# Designing a minibinder against Mycoplasma mobile adenylate kinase

This site on adenylate kinase from Mycoplasma mobile poses a mixed chemical problem. Nonpolar side chains on a helix lie beside a charged loop, so a binder must cover a greasy surface while accommodating polar groups that are otherwise content in water.

Target sequence: MIRNLIFLGAPGSGKGSTALEISTKYDIEHISTGEIFRNEIKNKTPLGLKVAEIVNDGKYVPDELTNQIVLKKLKELKQENKKFILDGYPRTLNQAMFLSSVLDEKILAVLLEVPTNLIIERLSFRRICPICKSIYHLKYNPSKKGEFCENHLENLTKIEARQDDSEESIKKRLKIYNEETKPMIDYYKKNQSLVVINSEESVKKVASLVIKKVFND

Starting binder, 94 residues: QSSGHPSEKNIDRFPEAINGIRDLKREVDEAIAGRSKRRKEAVDDLFLEFRLSLFYFFMQNNDDEDELKRMFDGFYAALGTTLETYGKLDELEQ

Predicted complex (target, then binder):
């Protein structure tokens, strides 16, 4: 039975790709926090105007505003009878507790785990085309055009490492992730609403494991 | 120093309260299944409003047990009134 999910996972865990793989096969909507904010801003809603002002001032969006924007989206999905996978929300314990308050049913958190050494390998060898944003991996998904993007035959475009994908930057991002996510993992574990999935395998295999574990009743 | 940050005591108590309210809502939803849409909507709204009041009570590290009891007592009274009111409206539309 299709159900609402939260995806939790470190950078490089395959969280977004796995959510997308599932949403292409099942009637479940992949909701990223960035897309929710972008749509509110684009549509010039009262909440979107507040978000735009905060972001233009270089500030983080406070929990109260984030919670209201997510609640609005969840009400829309409820009216459409749509199930969802939340990606990038909740990110704080405040947000997790708010989400519990606005849902009639328990939501299941799926934690995608990957060993640190593999995360470092995945991110440090990652390359992206600055034009079309296609993603490559020097070991597991190299460009057939070597150091160039496959999608620009007329004008070769060099694929680039992200500036924050150095090993030192990755370790810093992992430390921040662990500090921010541990209270939420504990919250969902104590509420018997946490499933841990090994995300070392391919996106398709990980998606199949998630489906088998969480849709199978 | 966690102004607006819940204590560990409240972090543990909040899920228990929410799950208890969810269990009650399932029982109420089963009891009113097949009744009018507006009765279901009023019940949904009442439960949402109460769960949000619990969220704010615990997030503010409020430890006034008498206030919490009054919140629950008030909620149960409002639920009873809601069910009776919309039950009578359903009868009148027949």
């Amino acid at each position: 039975m299709i159900r609402n999910l939260i995806f939790l996972g470190a950078p490089g865990s395959g969280k977004g790709s796995t959510a997308l793989e599932i949403s292409t096969k099942y009637d479940i909507e992949h909701i990223s926090t960035g897309e929710i904010f972008r749509n509110e801003i684009k549509n010039k809603t009262p909440l979107g105007l507040k978000v735009a002002e905060i972001v233009n001032d270089g500030k983080y969006v406070p929990d109260e505003l984030t919670n209201q924007i997510v609640l609005k989206k969840l009400k829309e999905l409820k009216q459409e009878n749509k199930k969802f996978i939340l990606d990038g929300y909740p990110r704080t314990l405040n947000q997790a507790m708010f989400l519990s308050s606005v849902l009639d049913e328990k939501i299941l958190a799926v934690l995608l785990e990957v060993p640190t050494n593999l995360i470092i390998e995945r991110l440090s060898f990652r390359r992206i085309c600055p034009i079309c944003k296609s993603i490559y991996h020097l070991k597991y998904n190299p460009s057939k055009k070597g150091e160039f993007c496959e999608n620009h035959l007329e004008n070769l475009t060099k694929i680039e490492a992200r500036q924050d994908d150095s090993e030192e930057s990755i370790k810093k991002r992992l430390k921040i992730y662990n500090e921010e996510t541990k209270p939420m993992i504990d919250y969902y574990k104590k509420n018997q609403s946490l499933v841990v999935i090994n995300s070392e395998e391919s996106v398709k295999k990980v998606a199949s494991l998630v489906i088998k574990k969480v849709f199978n009743d | 120093q966690s102004s607006g940050h819940p204590s560990e005591k409240n972090i543990d108590r909040f899920p228990e309260a929410i799950n208890g309210i969810r269990d009650l809502k399932r029982e109420v939803d089963e009891a009113i299944a097949g009744r009018s849409k507006r009765r279901k909507e009023a019940v949904d709204d009442l439960f949402l409003e109460f769960r949000l009041s619990l969220f704010y009570f615990f997030m503010q590290n409020n430890d006034d047990e008498d206030e919490l009891k009054r919140m629950f007592d008030g909620f149960y009274a409002a639920l009873g009134t809601t069910l009776e009111t919309y039950g009578k409206l359903d009868e009148l539309e027949q």

All structures and outcomes here are computed predictions, not measurements. Each trial mutates the parent sequence, meaning the best design so far.

The starting binder presents two helices to nonpolar target residues L93, M97, F98 and V102, the target loop from L103 to K106, and a neighbouring target helix bearing Y187, K190 and N191.

## 1. R to D at position 51

R51, on the binder's second helix, hydrogen bonds to target S101 and forms a salt bridge with target D104. The variant is predicted to lose much of its affinity, and the parent sequence stays. No reliable bound arrangement emerges. Aspartate probably cannot reach the same partners and would repel D104.

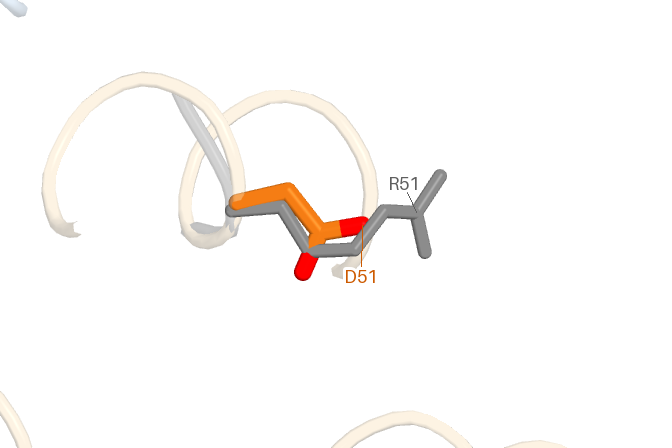
R to D at position 51, old binder laid onto the new pose, with the old side chain gray, the new one orange and target residues blue (none drawn here). The close-ups each come from a single predicted structure, whose polar contacts are dashed; the discussion ignores those that don't recur across predictions.

## 2. R to I at position 51

Isoleucine now replaces the arginine that engages target S101 and D104. Judged against the parent sequence, it confers greatly diminished predicted binding and is dropped. The binder again has no dependable placement. Since a neutral residue also fails, losing arginine's interactions seems harmful even without charge repulsion.

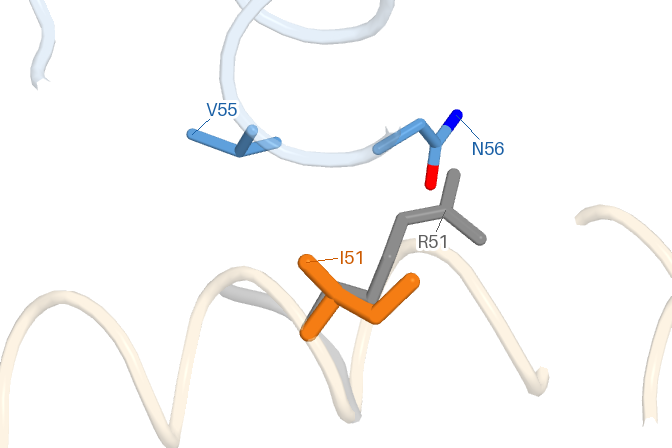
R to I at position 51, old binder laid onto the new pose, with target V55 and N56.

## 3. F to H at position 14, R to M at position 22

On the binder's first helix, F14 rests against target M97 and S100, while R22 hydrogen bonds to the target backbone at S100, L103 and E105. Following these mutations, modelled binding is essentially unaltered, and neither is kept. H14 retains M97 and hydrogen bonds to target S101, while M22 lies along the loop without backbone bonds. Gains and losses may cancel.

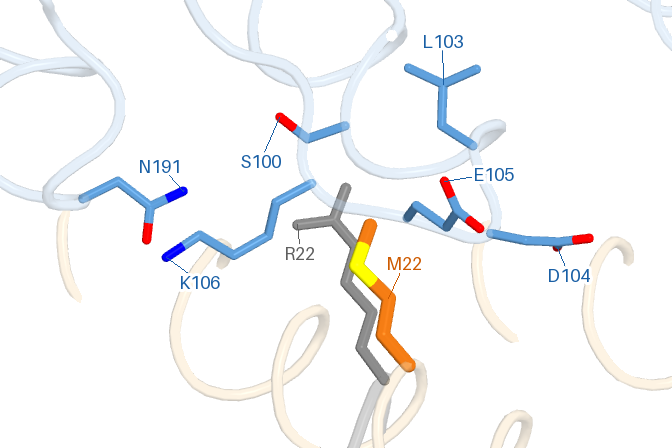
R to M at position 22, with target S100, L103 to K106 and N191.

## 4. F to H at position 14, I to T at position 18

The same histidine is paired with a mutation of binder I18, which grazes target S100 and S101. The binder is now expected to bind far less readily, and the pair is discarded. Its placement becomes uncertain. H14 is tolerated in trial 3, so suspicion falls on threonine, which is more polar and less suited to helices, though it is never tested alone.

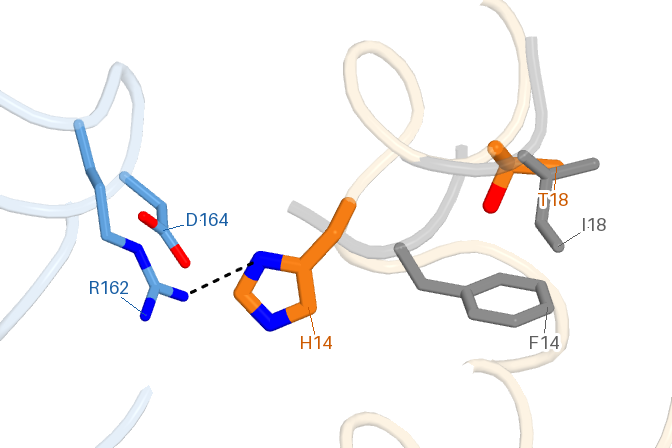
F to H at position 14 and I to T at position 18, old binder laid onto the new pose, with target R162 and D164.

## 5. N to F at position 19, R to M at position 26

On the first helix, binder N19 hydrogen bonds to target N191, and binder R26 pairs with target E105. Once both mutations are in, predicted affinity is about unchanged, so the parent sequence stays. F19 leans on N191, while M26 has no lasting target contact. Neither original polar interaction appears essential.

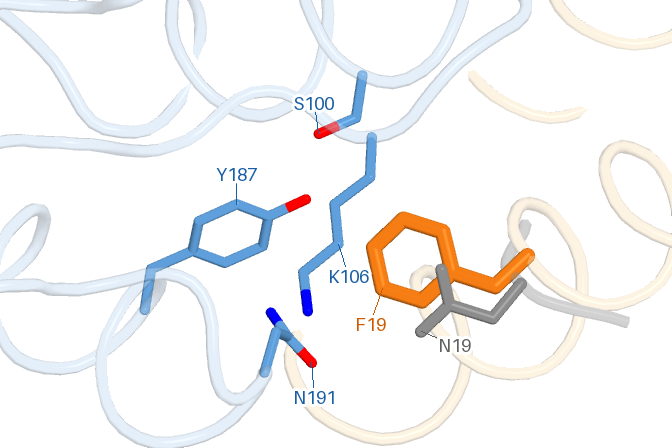
N to F at position 19, with target S100, K106, Y187 and N191.

## 6. R to H at position 51, F to Y at position 55

Binder R51 engages target S101 and D104, and F55, a helical turn away, covers target M97 and F98. The variant is predicted to lose a great deal of affinity and is rejected. The binder relocates, with H51 hydrogen bonding to target N56 and Y55 to the backbone of target V61. Losing arginine could suffice to explain this, so tyrosine's own effect is unknown.

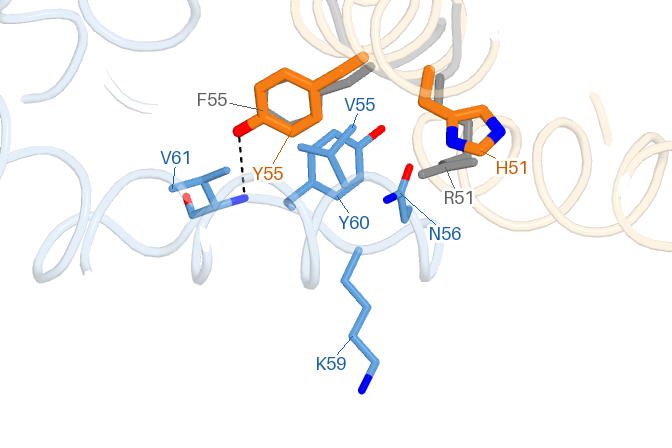
R to H at position 51 and F to Y at position 55, old binder laid onto the new pose, with target V55, N56, Y60 and V61.

## 7. N to E at position 19

This mutation puts a charge where binder N19 hydrogen bonds to target N191. Against the parent sequence, it confers no clear change in computed binding and is not kept. E19 loses the bond and only brushes target K106, again suggesting that the bond is dispensable.

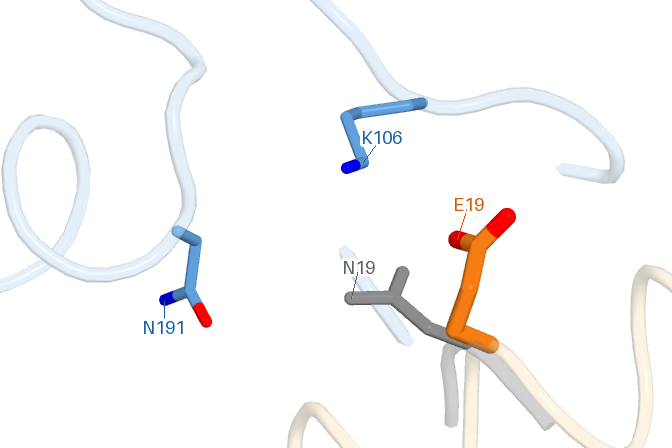
N to E at position 19, with target K106 and N191.

## 8. I to E at position 11, N to W at position 19

Binder I11, early in the first helix, touches target L93, while N19 bonds to target N191. Following the mutations, predicted binding is sharply reduced, and both are dropped. No trustworthy complex is modelled. A carboxylate beside leucine or an oversized tryptophan could each be responsible.

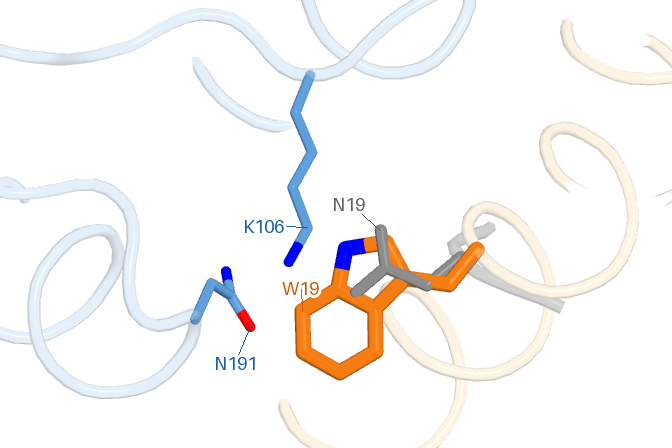
N to W at position 19, with target K106 and N191.

## 9. N to L at position 19, L to Y at position 48

Binder N19, the partner of target N191, changes along with second-helix L48, which sits against target V102. The binder is now expected to bind much less readily, so the parent sequence stays. It finds no convincing placement. Because position 19 tolerates phenylalanine and glutamate, crowding by Y48 is the likelier, though unproven, cause.

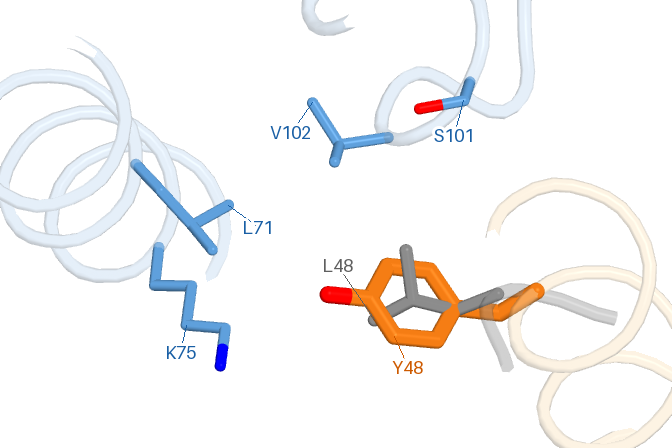
L to Y at position 48, with target L71, K75, S101 and V102.

## 10. H to Y at position 5, D to E at position 12

H5, in the binder's opening loop, has no stable target contact, and first-helix D12 forms a salt bridge with target K190. With both mutations in place, predicted affinity is slightly higher, and this becomes the parent sequence. Y5 reaches target L93, while E12 loses the salt bridge. Added nonpolar contact may help, but the two effects are not separated.

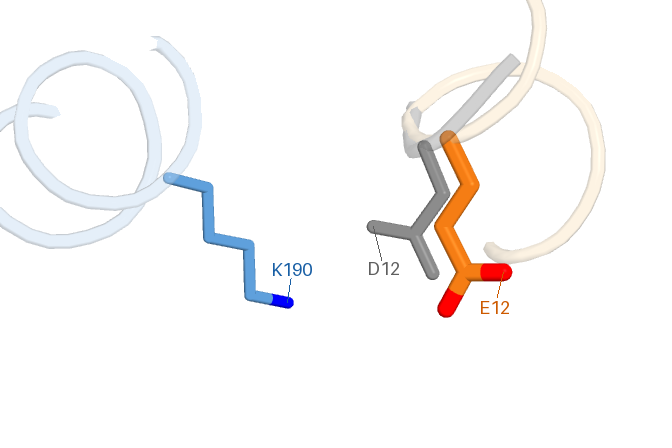
D to E at position 12, with target K190.

## 11. I to V at position 11, R to Q at position 22

Binder I11 touches target L93, and R22 bonds to the target backbone at S100, L103 and E105. The variant is predicted to gain affinity, and both mutations carry forward. V11 only skims target L93 and Y187. Q22 keeps the backbone bonds and adds one to target K106, as suits an amide that both donates and accepts. Binder I18 now meets target S100, and R51 bonds to the backbone of target L103. Smaller side chains may let the binder settle closer, though neither can be credited alone.

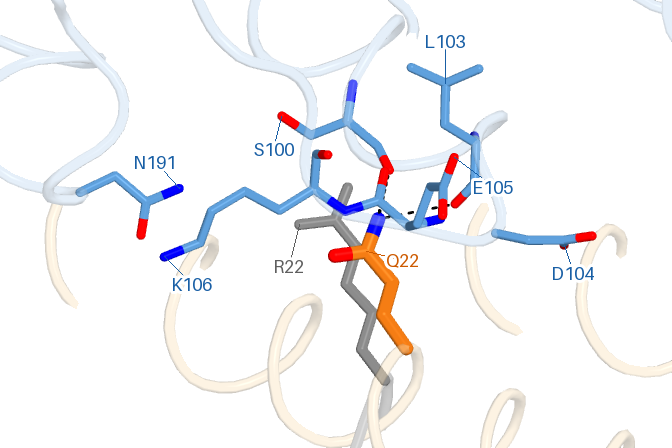
R to Q at position 22, with target S100, L103 to K106 and N191.

## 12. P to Q at position 15

P15, within the binder's first helix, rests on target Y187. Judged against the parent sequence, glutamine confers slightly improved predicted binding and is adopted. Q15 keeps that contact, bonds to the Y187 backbone and reaches target N191. The gain may reflect longer reach or relief of the strain that proline puts on a helix.

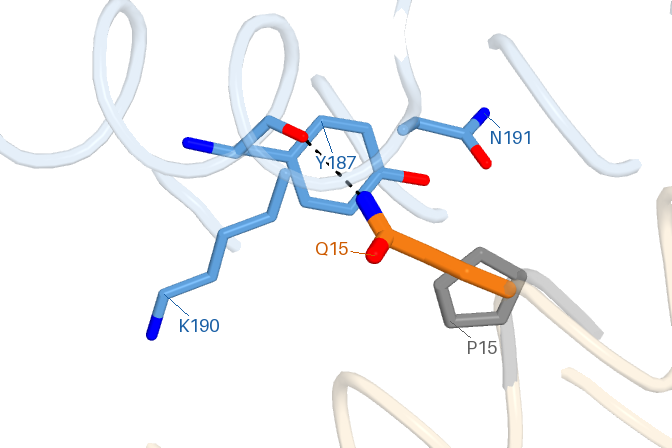
P to Q at position 15, with target Y187, K190 and N191.

## 13. Q to M at position 15, Q to H at position 22

Binder Q15 bonds to the backbone of target Y187, and Q22 to that of target S100 and the loop. Following both mutations, modelled binding is about the same, and the glutamines stay. M15 trades its hydrogen bond for contact with target K190, while H22 keeps the backbone bonds except that to target E105. Broader packing may offset these losses.

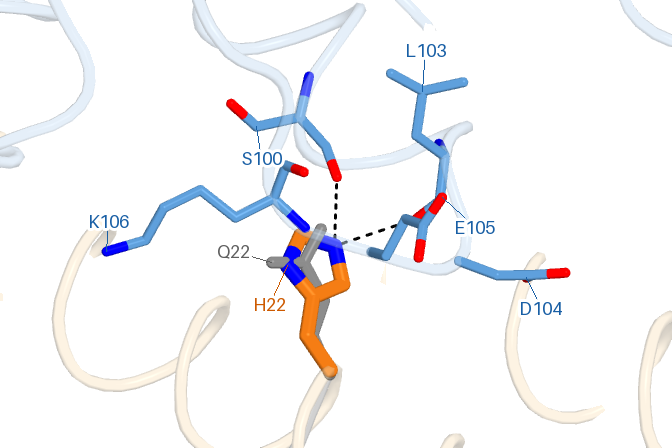
Q to H at position 22, with target S100 and L103 to K106.

## 14. Q to H at position 22

Binder Q22, with its bonds to the target backbone, now changes alone. The binder is expected to bind much as before, and the mutation is not retained. H22 bonds to target S100, L103 and K106, suggesting that its ring nitrogens can substitute for the amide.

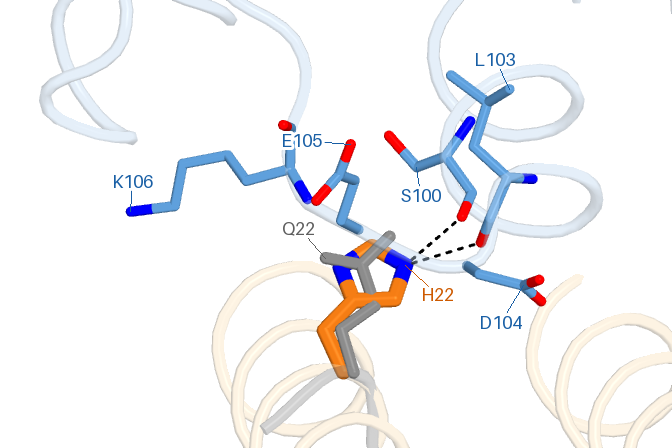
Q to H at position 22, with target S100 and L103 to K106.

## 15. Q to R at position 22

Arginine returns in place of the glutamine that holds the target loop. Once it is in, predicted affinity is essentially unchanged, and Q22 stays. R22 bonds to the target backbone at S100, L103 and E105, but not K106, and binder R26 pairs with target E105. This hints that V11 matters to the gain in trial 11, although position 15 has since changed.

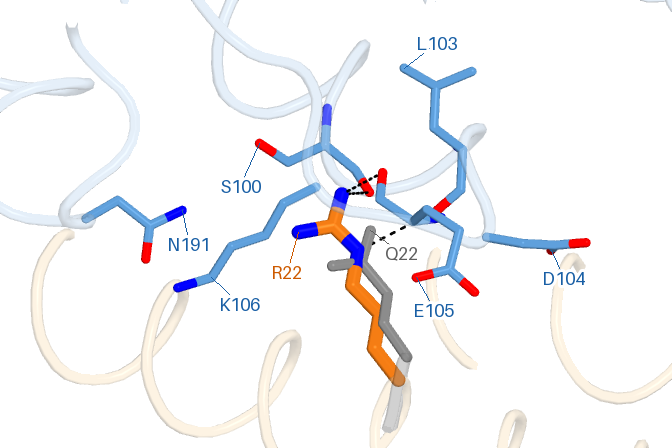
Q to R at position 22, with target S100, L103 to K106 and N191.

## 16. Q to H at position 15

Binder Q15 lies against target Y187 and N191. The variant is predicted to keep roughly the affinity of the parent sequence, which stands. H15 reproduces both contacts and the bond to the Y187 backbone, plausibly explaining the tie.

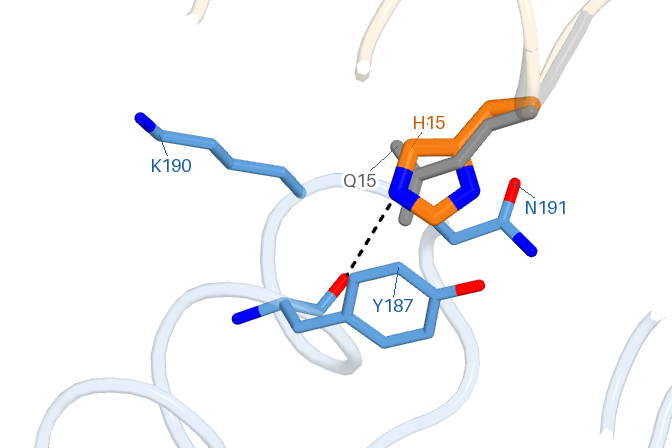
Q to H at position 15, with target Y187, K190 and N191.

## 17. Y to K at position 5, Q to I at position 15

Binder Y5 covers target L93, and Q15 bonds to target Y187. Together the mutations confer no appreciable change in computed binding, and neither is kept. K5 leaves L93, while I15 touches target Y187, K190 and N191 without hydrogen bonding. The lost contacts may be minor, or offset by new ones such as a bond from binder S3 to target N94.

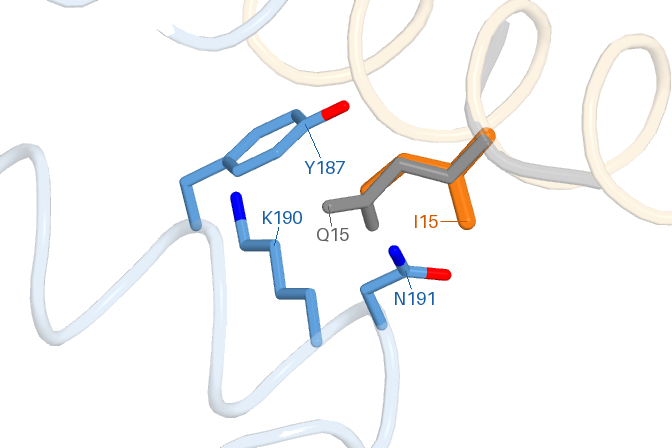
Q to I at position 15, with target Y187, K190 and N191.

## 18. E to S at position 12

Binder E12 makes only glancing contact with target K190. Following the mutation, predicted binding is practically unaltered, and E12 remains. S12 has no persistent partner, while binder E8 rests against K190. Position 12 apparently needs no charge.

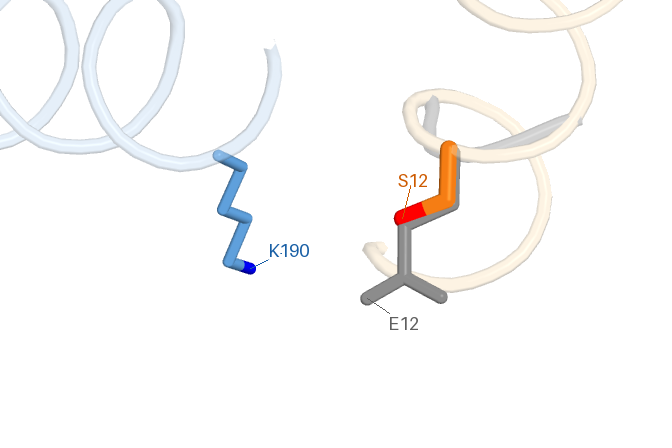
E to S at position 12, with target K190.

## 19. P to V at position 6

P6, in the binder's opening loop, lies on target L93 and M97. With valine, the binder is expected to bind about as before, and proline stays. V6 scarcely reaches either residue, but binder S2 and S3 bond to target D63, perhaps compensating.

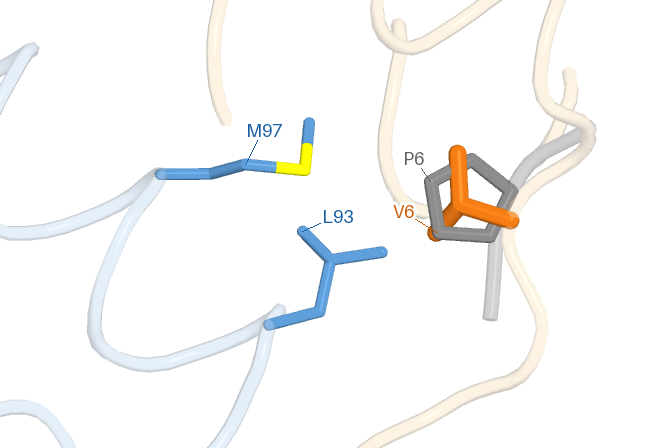
P to V at position 6, with target L93 and M97.

## What this target wants from a binder

The best design overall comes from trial 12: QSSGYPSEKNVERFQEAINGIQDLKREVDEAIAGRSKRRKEAVDDLFLEFRLSLFYFFMQNNDDEDELKRMFDGFYAALGTTLETYGKLDELEQ

It carries the new residues Y5, V11, E12, Q15 and Q22, and is predicted to bind far better than the start, with a confidently modelled interface.

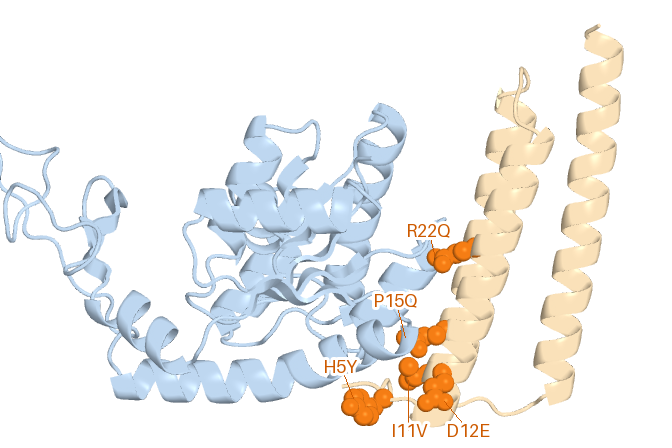
The final complex, target pale blue and binder pale orange, with side chains that differ from the start as orange spheres.

The predictions most clearly favor arginine at binder position 51, where it pairs with target D104 and bonds to the backbone of target S101 and L103. Beside it, nonpolar binder residues L48, L52, F55 and M59 cover target V102, F98 and M97, although positions 52 and 59 are untested.

On the first helix, the predictions favor glutamine, histidine or arginine at position 22, each able to bond to the target loop's backbone. At position 15, facing target Y187, glutamine slightly outperforms proline, and polar and nonpolar alternatives do about as well as glutamine. Small nonpolar valine appears to suit position 11, as isoleucine does position 18. Positions 5, 6, 12 and 26 look permissive, and position 19 accepts phenylalanine or glutamate.

Above all, the predictions argue against replacing R51. On the weaker evidence of paired mutations, they also discourage glutamate at position 11, threonine at 18, tryptophan at 19 and tyrosine at 48.